Substitutions in a minibinder against a Ligilactobacillus DUF1934 protein

The target is a DUF1934 domain-containing protein from Ligilactobacillus.

Target sequence: MENGIPVKVDVRTRQIQSGEKNDYSQKFDGRLSIKNQTLYLRYDESSEARVTFKVCEDDVYLSRKSGQMRLKLHFNENVKFETSYLTPYGAVELRCETDCFKFDYDRKVQSGSLTIDYRLFTGDEILGEYKIRLQFAA

Starting binder sequence: FDYDEILDKMKEYYQLQKLISLLKLVIEMMKDNGLEEKFEKEMKEIMDLLENANGSEEEKKKVAKKIKVELIRILLRVDQVINHGGDRGQQQ

Modelled complex:
């Protein structure tokens, strides 16, 4: 059973690792729902990859399952979030530091945008800088 | 008989085996998706580091840490490329 309404999702991401930029862009069909003033946006990147964004007042949670890989991130500009990147090799400990995010939602047209800039670390080493630019429309 | 020395060597061997397994996983993912050329430089650097990881204990720890970081960076990039189709910019 599918909850929520269908939306078109346009995702653009940038990864900057060791000074090298890698851009990715794709469009998906997703589902949007609101429960207790929390917005949920879900879409499949492929038959084996699913992404869920949970948007609260001051927080955004990302859950991405891709094959045997699983990553969960919490975006909050005042929180250094520790998480595990699950792989077939085991858990890789990461820390996420949010540089900024912006969320806009228009209830009348059930459309919005999400912008997130963040950095990932393992221990005291930076892995890279990452940018998410997501737009969705009913 | 020095049980402490055997235990220390097993700990070193065990850490290297985990890094080798992660490297093999990354290689397998790249081969299955035709990404070998895209990451050739990074993989050469890791293999060189791994082959030279038989120095002092302090040097081995530094090398293992560097390999871990690079493998995680590559894994994040490969996972993204497989699911988002890579760079779709003007150079395509």
């Amino acid at each position: 059973m599918e909850n929520g309404i269908p939306v078109k999702v346009d995702v653009r991401t940038r990864q900057i690792q060791s000074g090298e930029k890698n851009d990715y862009s794709q469009k998906f069909d997703g589902r949007l729902s609101i429960k207790n003033q929390t917005l949920y946006l879900r879409y499949d990147e492929s038959s084996e990859a699913r992404v869920t964004f949970k948007v609260c007042e001051d927080d955004v949670y990302l859950s991405r399952k891709s094959g045997q890989m699983r990553l969960k991130l919490h975006f909050n500009e005042n929180v250094k979030f520790e998480t595990s990147y699950l792989t077939p090799y085991g858990a890789v400990e990461l820390r996420c530091e949010t540089d900024c995010f912006k969320f806009d939602y228009d209830r009348k047209v059930q459309s919005g945008s999400l912008t997130i800039d963040y950095r990932l670390f393992t221990g005291d080493e930076i892995l890279g800088e990452y940018k998410i630019r997501l737009q969705f429309a009913a | 008989f020095d049980y402490d020395e055997i235990l220390d060597k097993m700990k070193e061997y065990y850490q290297l085996q985990k890094l080798i397994s992660l490297l093999k996983l990354v290689i397998e993912m790249m081969k299955d998706n035709g990404l070998e050329e895209k990451f050739e430089k990074e993989m050469k650097e890791i293999m060189d580091l791994l082959e030279n990881a038989n120095g002092s204990e302090e040097e081995k720890k530094k090398v293992a840490k560097k390999i871990k970081v690079e493998l995680i960076r590559i894994l994040l990039r490969v996972d993204q490329v497989i699911n988002h189709g890579g760079d779709r910019g003007q150079q395509q």

The structures and binding outcomes described here are all computed, not measured.

Trial 1. E42A leaves predicted binding essentially unchanged. E42, on binder helix 3, lies near the similarly charged target residue E20, whereas alanine makes no lasting contact. Any repulsion between the glutamates appears to cost little, and the starting design remains the parent.

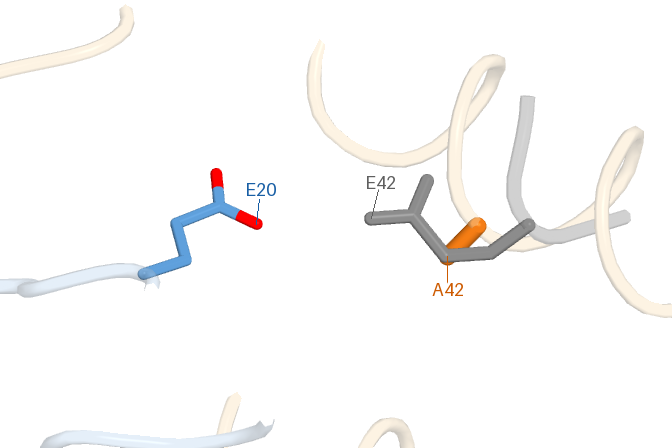
Close-up of E42A and target E20, with the old side chain in gray, the new one in orange and target residues in blue. In every panel, a dashed line is a polar contact in that particular model; only those that persist from model to model count as bonds in the text.

Trial 2. L76Y with R88K comes out about level with the parent in the prediction. On binder helix 4, L76 rests against target Y85. Tyrosine keeps that contact, reaches target L71, L120 and Y130, and hydrogen-bonds to target Y118. On helix 5, lysine trades the arginine's contact with target Q26 for a glancing one with target S25. There seems to be room for a ring at position 76, but the pair brings no net gain and is not kept.

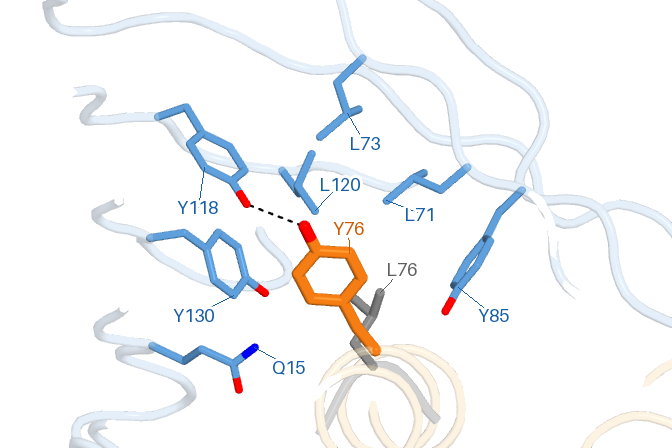
Close-up of L76Y with target L71, Y85, Y118, L120 and Y130.

Trial 3. With L22I, predicted binding is about the same. Neither side chain at this helix 2 position holds a contact with the target, although the pose shifts. Binder K68 gains packing and a hydrogen bond with target T122, while binder S21 leaves target Y89 and binder R73 loses a backbone hydrogen bond to target Q17. These changes may offset one another. The parent is retained.

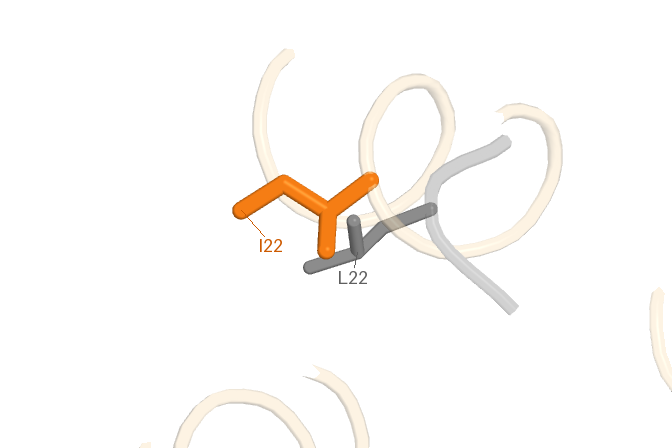
Close-up of L22I, with the old binder overlaid on the new pose and no target residue near enough to draw.

Trial 4. K38E has no appreciable effect on predicted binding. It reverses a charge on binder helix 3, at a position where neither residue engages the target steadily. Binder H84 also loses its packing against target Y24, with no evident penalty. The substitution is dropped.

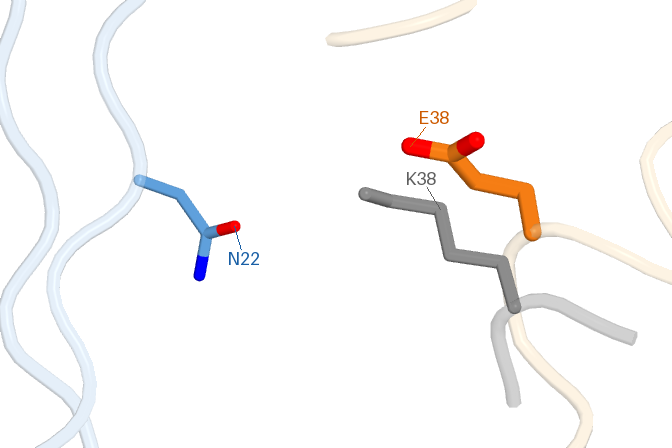
Close-up of K38E with target N22.

Trial 5. I72V with R73K is predicted to weaken binding. On binder helix 4, I72 lies against target V92, T122 and L127, and the shorter valine no longer reaches T122. Lysine retains the arginine's packing on target Q17 and L127 and its hydrogen bond to target S18. It loses the backbone hydrogen bond with target Q17 and the bonds to the backbone of target I126 and L127. A single amino group probably cannot replace the branched donor group of arginine, although the smaller residue at 72 may share the blame. Neither substitution is kept.

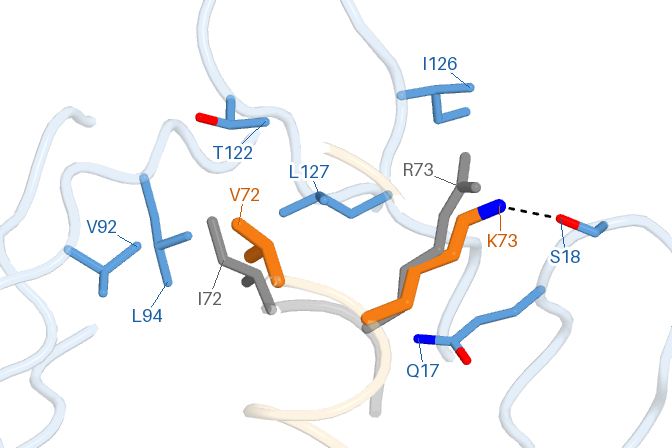
Close-up of I72V and R73K with target Q17, S18, V92, T122, I126 and L127.

Trial 6. K65Q is computed to be unfavorable. K65, on binder helix 4, lies against target E125 and forms a salt bridge with it, while glutamine makes no persistent contact. Target D124 adds a further acidic group here, so the loss of positive charge is the likely cause. The parent keeps its lysine.

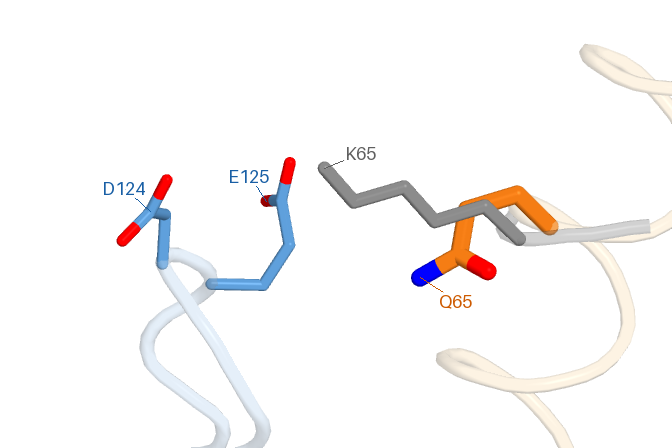
Close-up of K65Q with target D124 and E125.

Trial 7. I72F with R73E comes out far behind in the prediction. Phenylalanine preserves the isoleucine's contacts and adds target L94. Glutamate keeps only the hydrogen bond to target S18, losing the arginine's packing and its backbone hydrogen bonds. A carboxylate cannot donate to backbone carbonyls, and it brings negative charge toward an acidic part of the target. Together with trial 5, this suggests that binder R73 matters, but both trials also alter position 72, and the ring could contribute strain. The pair is discarded.

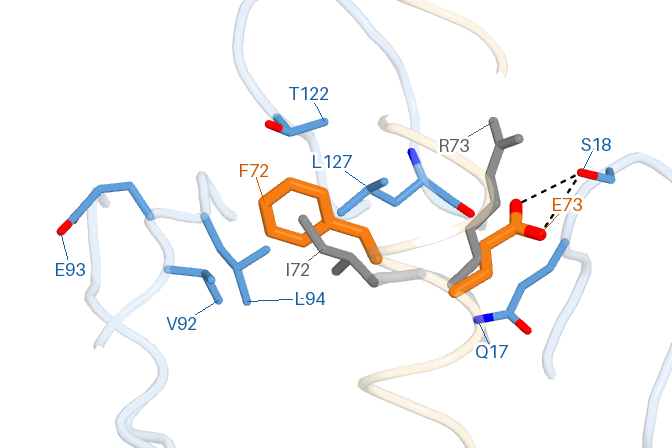
Close-up of I72F and R73E with target Q17, S18, V92, L94, T122 and L127.

Trial 8. L22F with R88M neither improves nor reduces predicted binding noticeably. Binder L22 has no regular partner on the target, and phenylalanine only grazes target V92. Methionine at 88 lies on target Y24, where arginine lay on target Q26. The added hydrophobic surface yields no apparent benefit, and the parent stands.

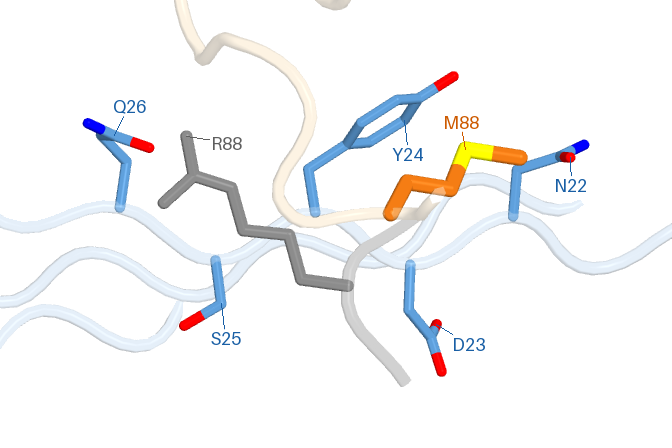
Close-up of R88M with target N22, D23, Y24, S25 and Q26.

Trial 9. R88I leaves predicted binding much as it was. Isoleucine settles against target Y24 and S25 in place of Q26. Considered alongside the lysine and methionine variants, this suggests that binder position 88 needs neither a charge nor a particular partner on this target strand. The substitution is not adopted.

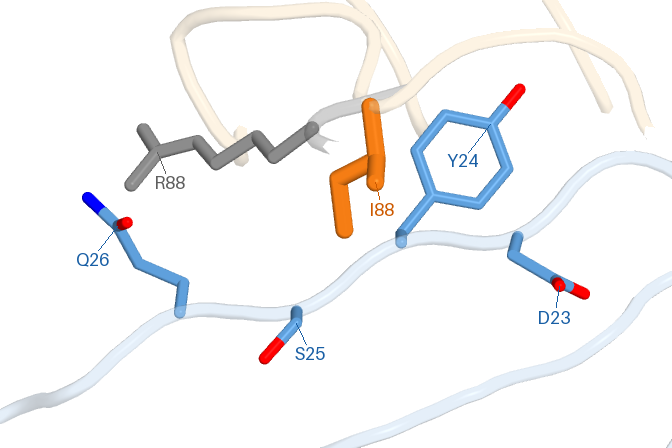
Close-up of R88I with target D23, Y24, S25 and Q26.

Trial 10. L7M with L19Y is predicted to strengthen binding. The positions lie on binder helices 1 and 2, and neither contacts the target consistently before or after the change. Elsewhere, binder K68 gains packing and a hydrogen bond with target T122. The same gain accompanies no improvement in trial 3, so the contacts do not fully explain this result. An effect on how the binder's helices sit together is possible, but neither substitution can be credited alone. This design becomes the parent.

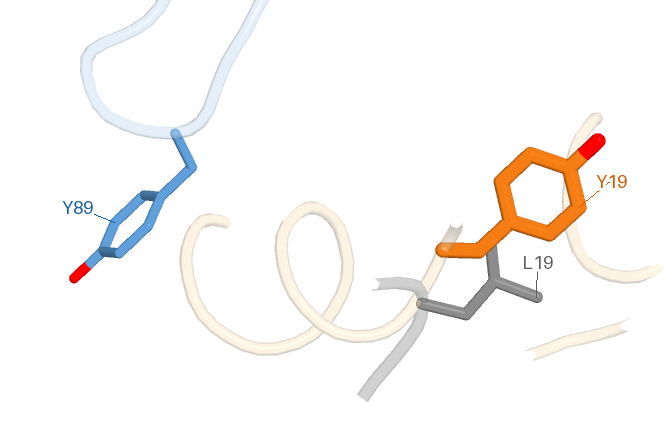
Close-up of L19Y with target Y89.

Trial 11. Predicted binding is unchanged by Q90E. The position is on helix 5, near the binder's C-terminus, and neither glutamine nor glutamate has a stable target contact. The added charge appears to be tolerated, but it is not carried forward.

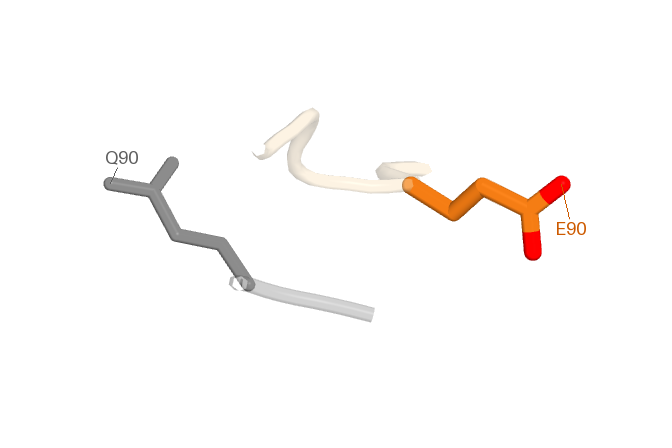
Close-up of Q90E, with the old binder overlaid on the new pose and no target residue near enough to draw.

Trial 12. D4K comes out roughly even with the parent in the prediction. This charge reversal near the start of binder helix 1 neither makes nor breaks a target contact, which probably accounts for the result. The parent is retained.

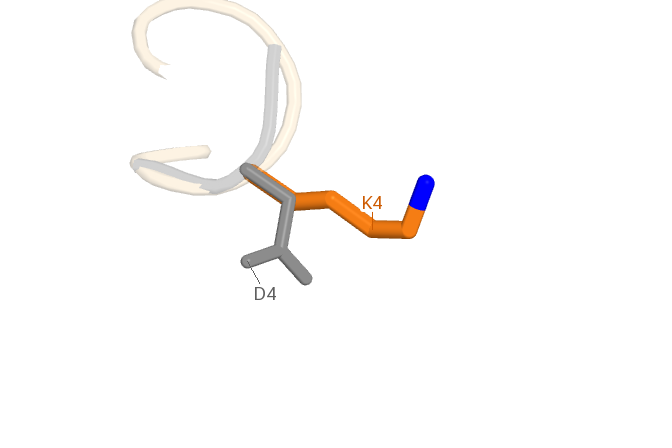
Close-up of D4K, with no target residue near enough to draw.

Trial 13. D8A with Q90E is computed to be about neutral. Binder position 8, on helix 1, has no sustained target contact as either aspartate or alanine. E90 now brushes target K21, but so slight an encounter between opposite charges seems to add little. Neither substitution is kept.

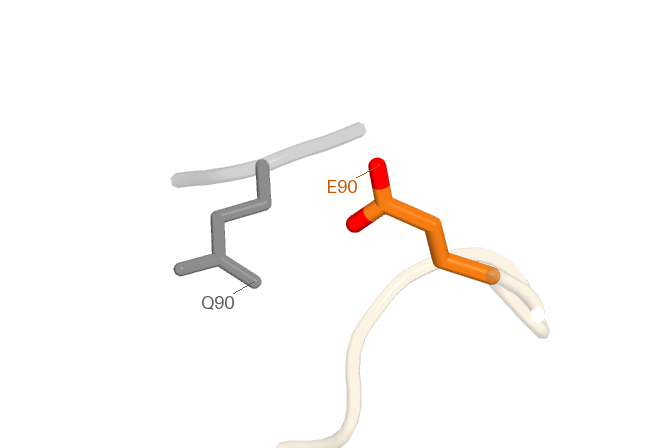
Close-up of Q90E, with the old binder overlaid on the new pose and no target residue near enough to draw.

Trial 14. The design with S21N and L76N is a poorer predicted binder. On binder helix 2, asparagine rests on target Y89 just as serine does. At position 76, the leucine's packing against target Y85 gives way to faint contacts with target Q15, Q17 and Y85. Hydrogen bonds also rearrange, with binder Q80 switching from target T13 to Q15. Since tyrosine is tolerated at 76 in trial 2, a small polar amide may be a poor fit for this largely hydrophobic site, though S21N cannot be ruled out. The pair is dropped.

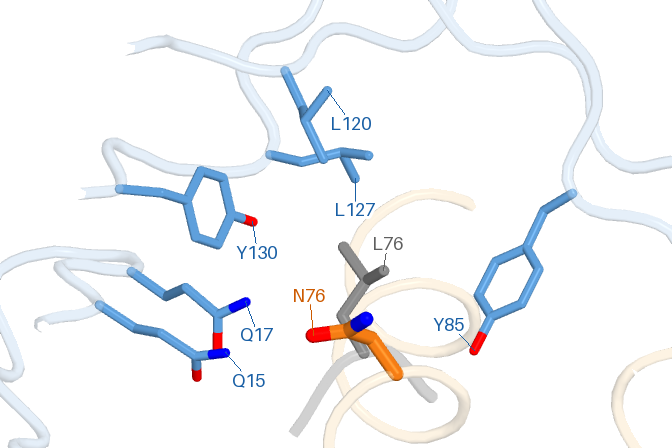
Close-up of L76N with target Q15, Q17, Y85, L120, L127 and Y130.

Trial 15. With K24F and V69Y, predicted binding is sharply reduced. On binder helix 2, phenylalanine lies against target Y89 as lysine does. On helix 4, tyrosine keeps the valine's contact with target E125 and extends onto target T122. Binder K68 meanwhile loses its hold on T122, and binder R73 loses its hydrogen bond to the backbone of target L127. The bulky tyrosine may displace these neighbors, but its effect is not separated from that of K24F. The parent stands.

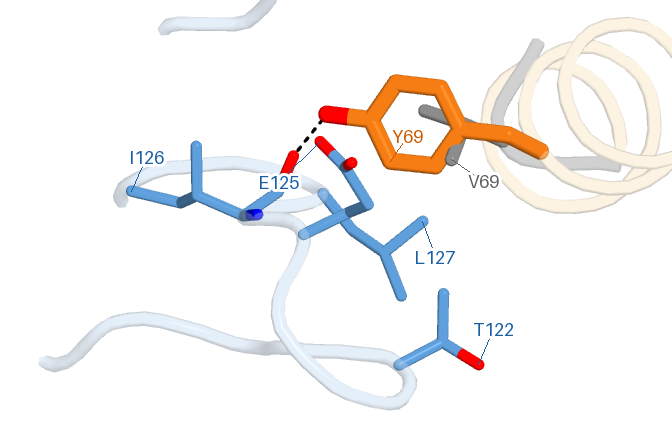
Close-up of V69Y with target T122, E125, I126 and L127.

Trial 16. D87N makes little difference to predicted binding. D87, on binder helix 5, only skims target D23, and asparagine has no steady partner. Binder R77 gains a contact with target N22, while binder Q80 loses one with target Q15. Removing this peripheral charge offers no evident advantage, and the substitution is not kept.

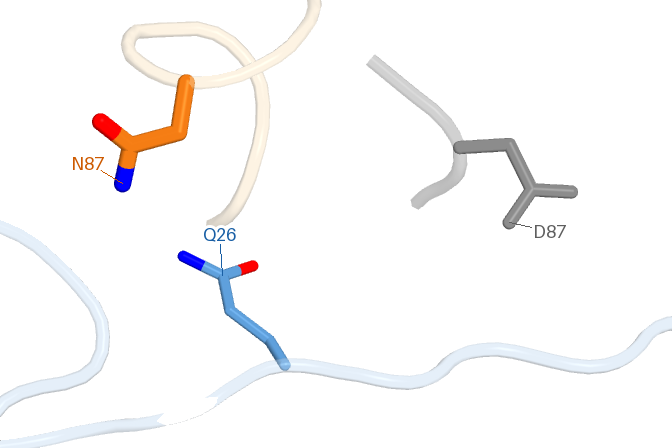
Close-up of D87N with target Q26, with the old binder overlaid on the new pose.

Trial 17. N83A comes out ahead in the prediction. At the end of binder helix 4, N83 lies against target E45 and hydrogen-bonds to target S66, and alanine keeps only the E45 contact. Binder H84 gives up its hydrogen bond to target E45 and settles onto target S25 and Q26. Target Y85 gains packing from binder D79 and loses it from binder L76. The small, helix-favoring alanine may let this end of the helix seat better, outweighing the lost hydrogen bonds. This design becomes the parent.

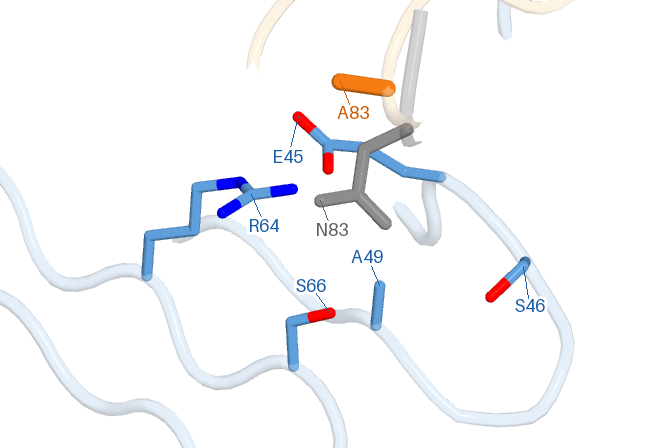
Close-up of N83A with target E45, S46, A49, R64 and S66.

Trial 18. L25F is predicted to weaken binding. L25, on binder helix 2, fits against target M69, T87 and Y89. Phenylalanine keeps these contacts and adds target P88, but binder K24 loses its contact with target Y89. The larger, more rigid ring may fit this loop less well and disturb its neighbor. The parent is retained.

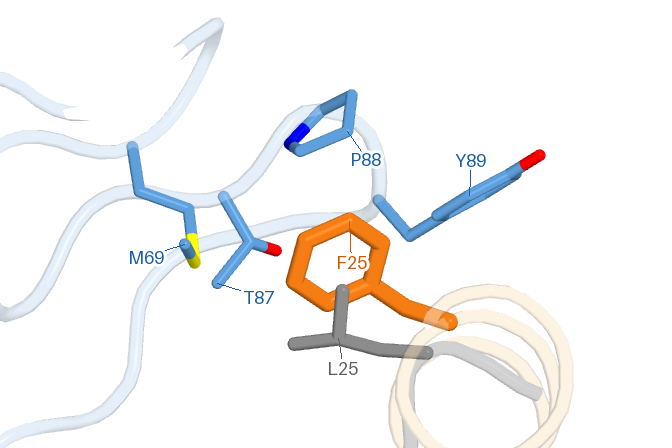
Close-up of L25F with target M69, T87, P88 and Y89.

The best design overall is that of trial 17, which carries L7M, L19Y and N83A. It is a much better predicted binder than the starting design, and its interface is modelled with confidence.

Final binder sequence: FDYDEIMDKMKEYYQLQKYISLLKLVIEMMKDNGLEEKFEKEMKEIMDLLENANGSEEEKKKVAKKIKVELIRILLRVDQVIAHGGDRGQQQ

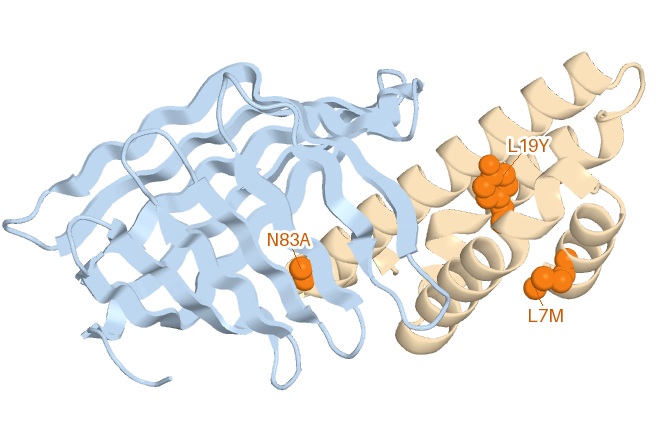
The final complex, with the target in pale blue, the binder in pale orange and side chains that differ from the start as orange spheres.

Against this target, the predictions favor an interface carried mainly by binder helix 4. They favor a positive side chain at binder position 65, beside target D124 and E125, and arginine at 73, where it bonds to target S18 and the backbone of target I126 and L127. Isoleucine at 72 covers target V92, T122 and L127. Position 76 appears to need a sizable, largely hydrophobic residue near target Y85 and Y130. The evidence for 72, 73 and 76 comes from paired substitutions. At 83, alanine is favored over asparagine.

Binder D79 and Q80 hydrogen-bond to target Y85 and T13, respectively, and binder V81 and H84 lie on target Y24, although none of these is varied. Helix 2 provides a second contact surface around target M69 and Y89, where the predictions prefer leucine to phenylalanine at binder position 25. M7 and Y19 are favored as a pair, despite lacking steady target contacts.

The predictions argue against neutralizing binder K65 or enlarging L25 to a ring. More tentatively, they argue against lysine or glutamate at 73, a small polar residue at 76 and a bulky ring at 69. The changes tried at binder positions 4, 8, 22, 38, 42, 87, 88 and 90 offer little, and touching more of the target does not by itself improve predicted binding.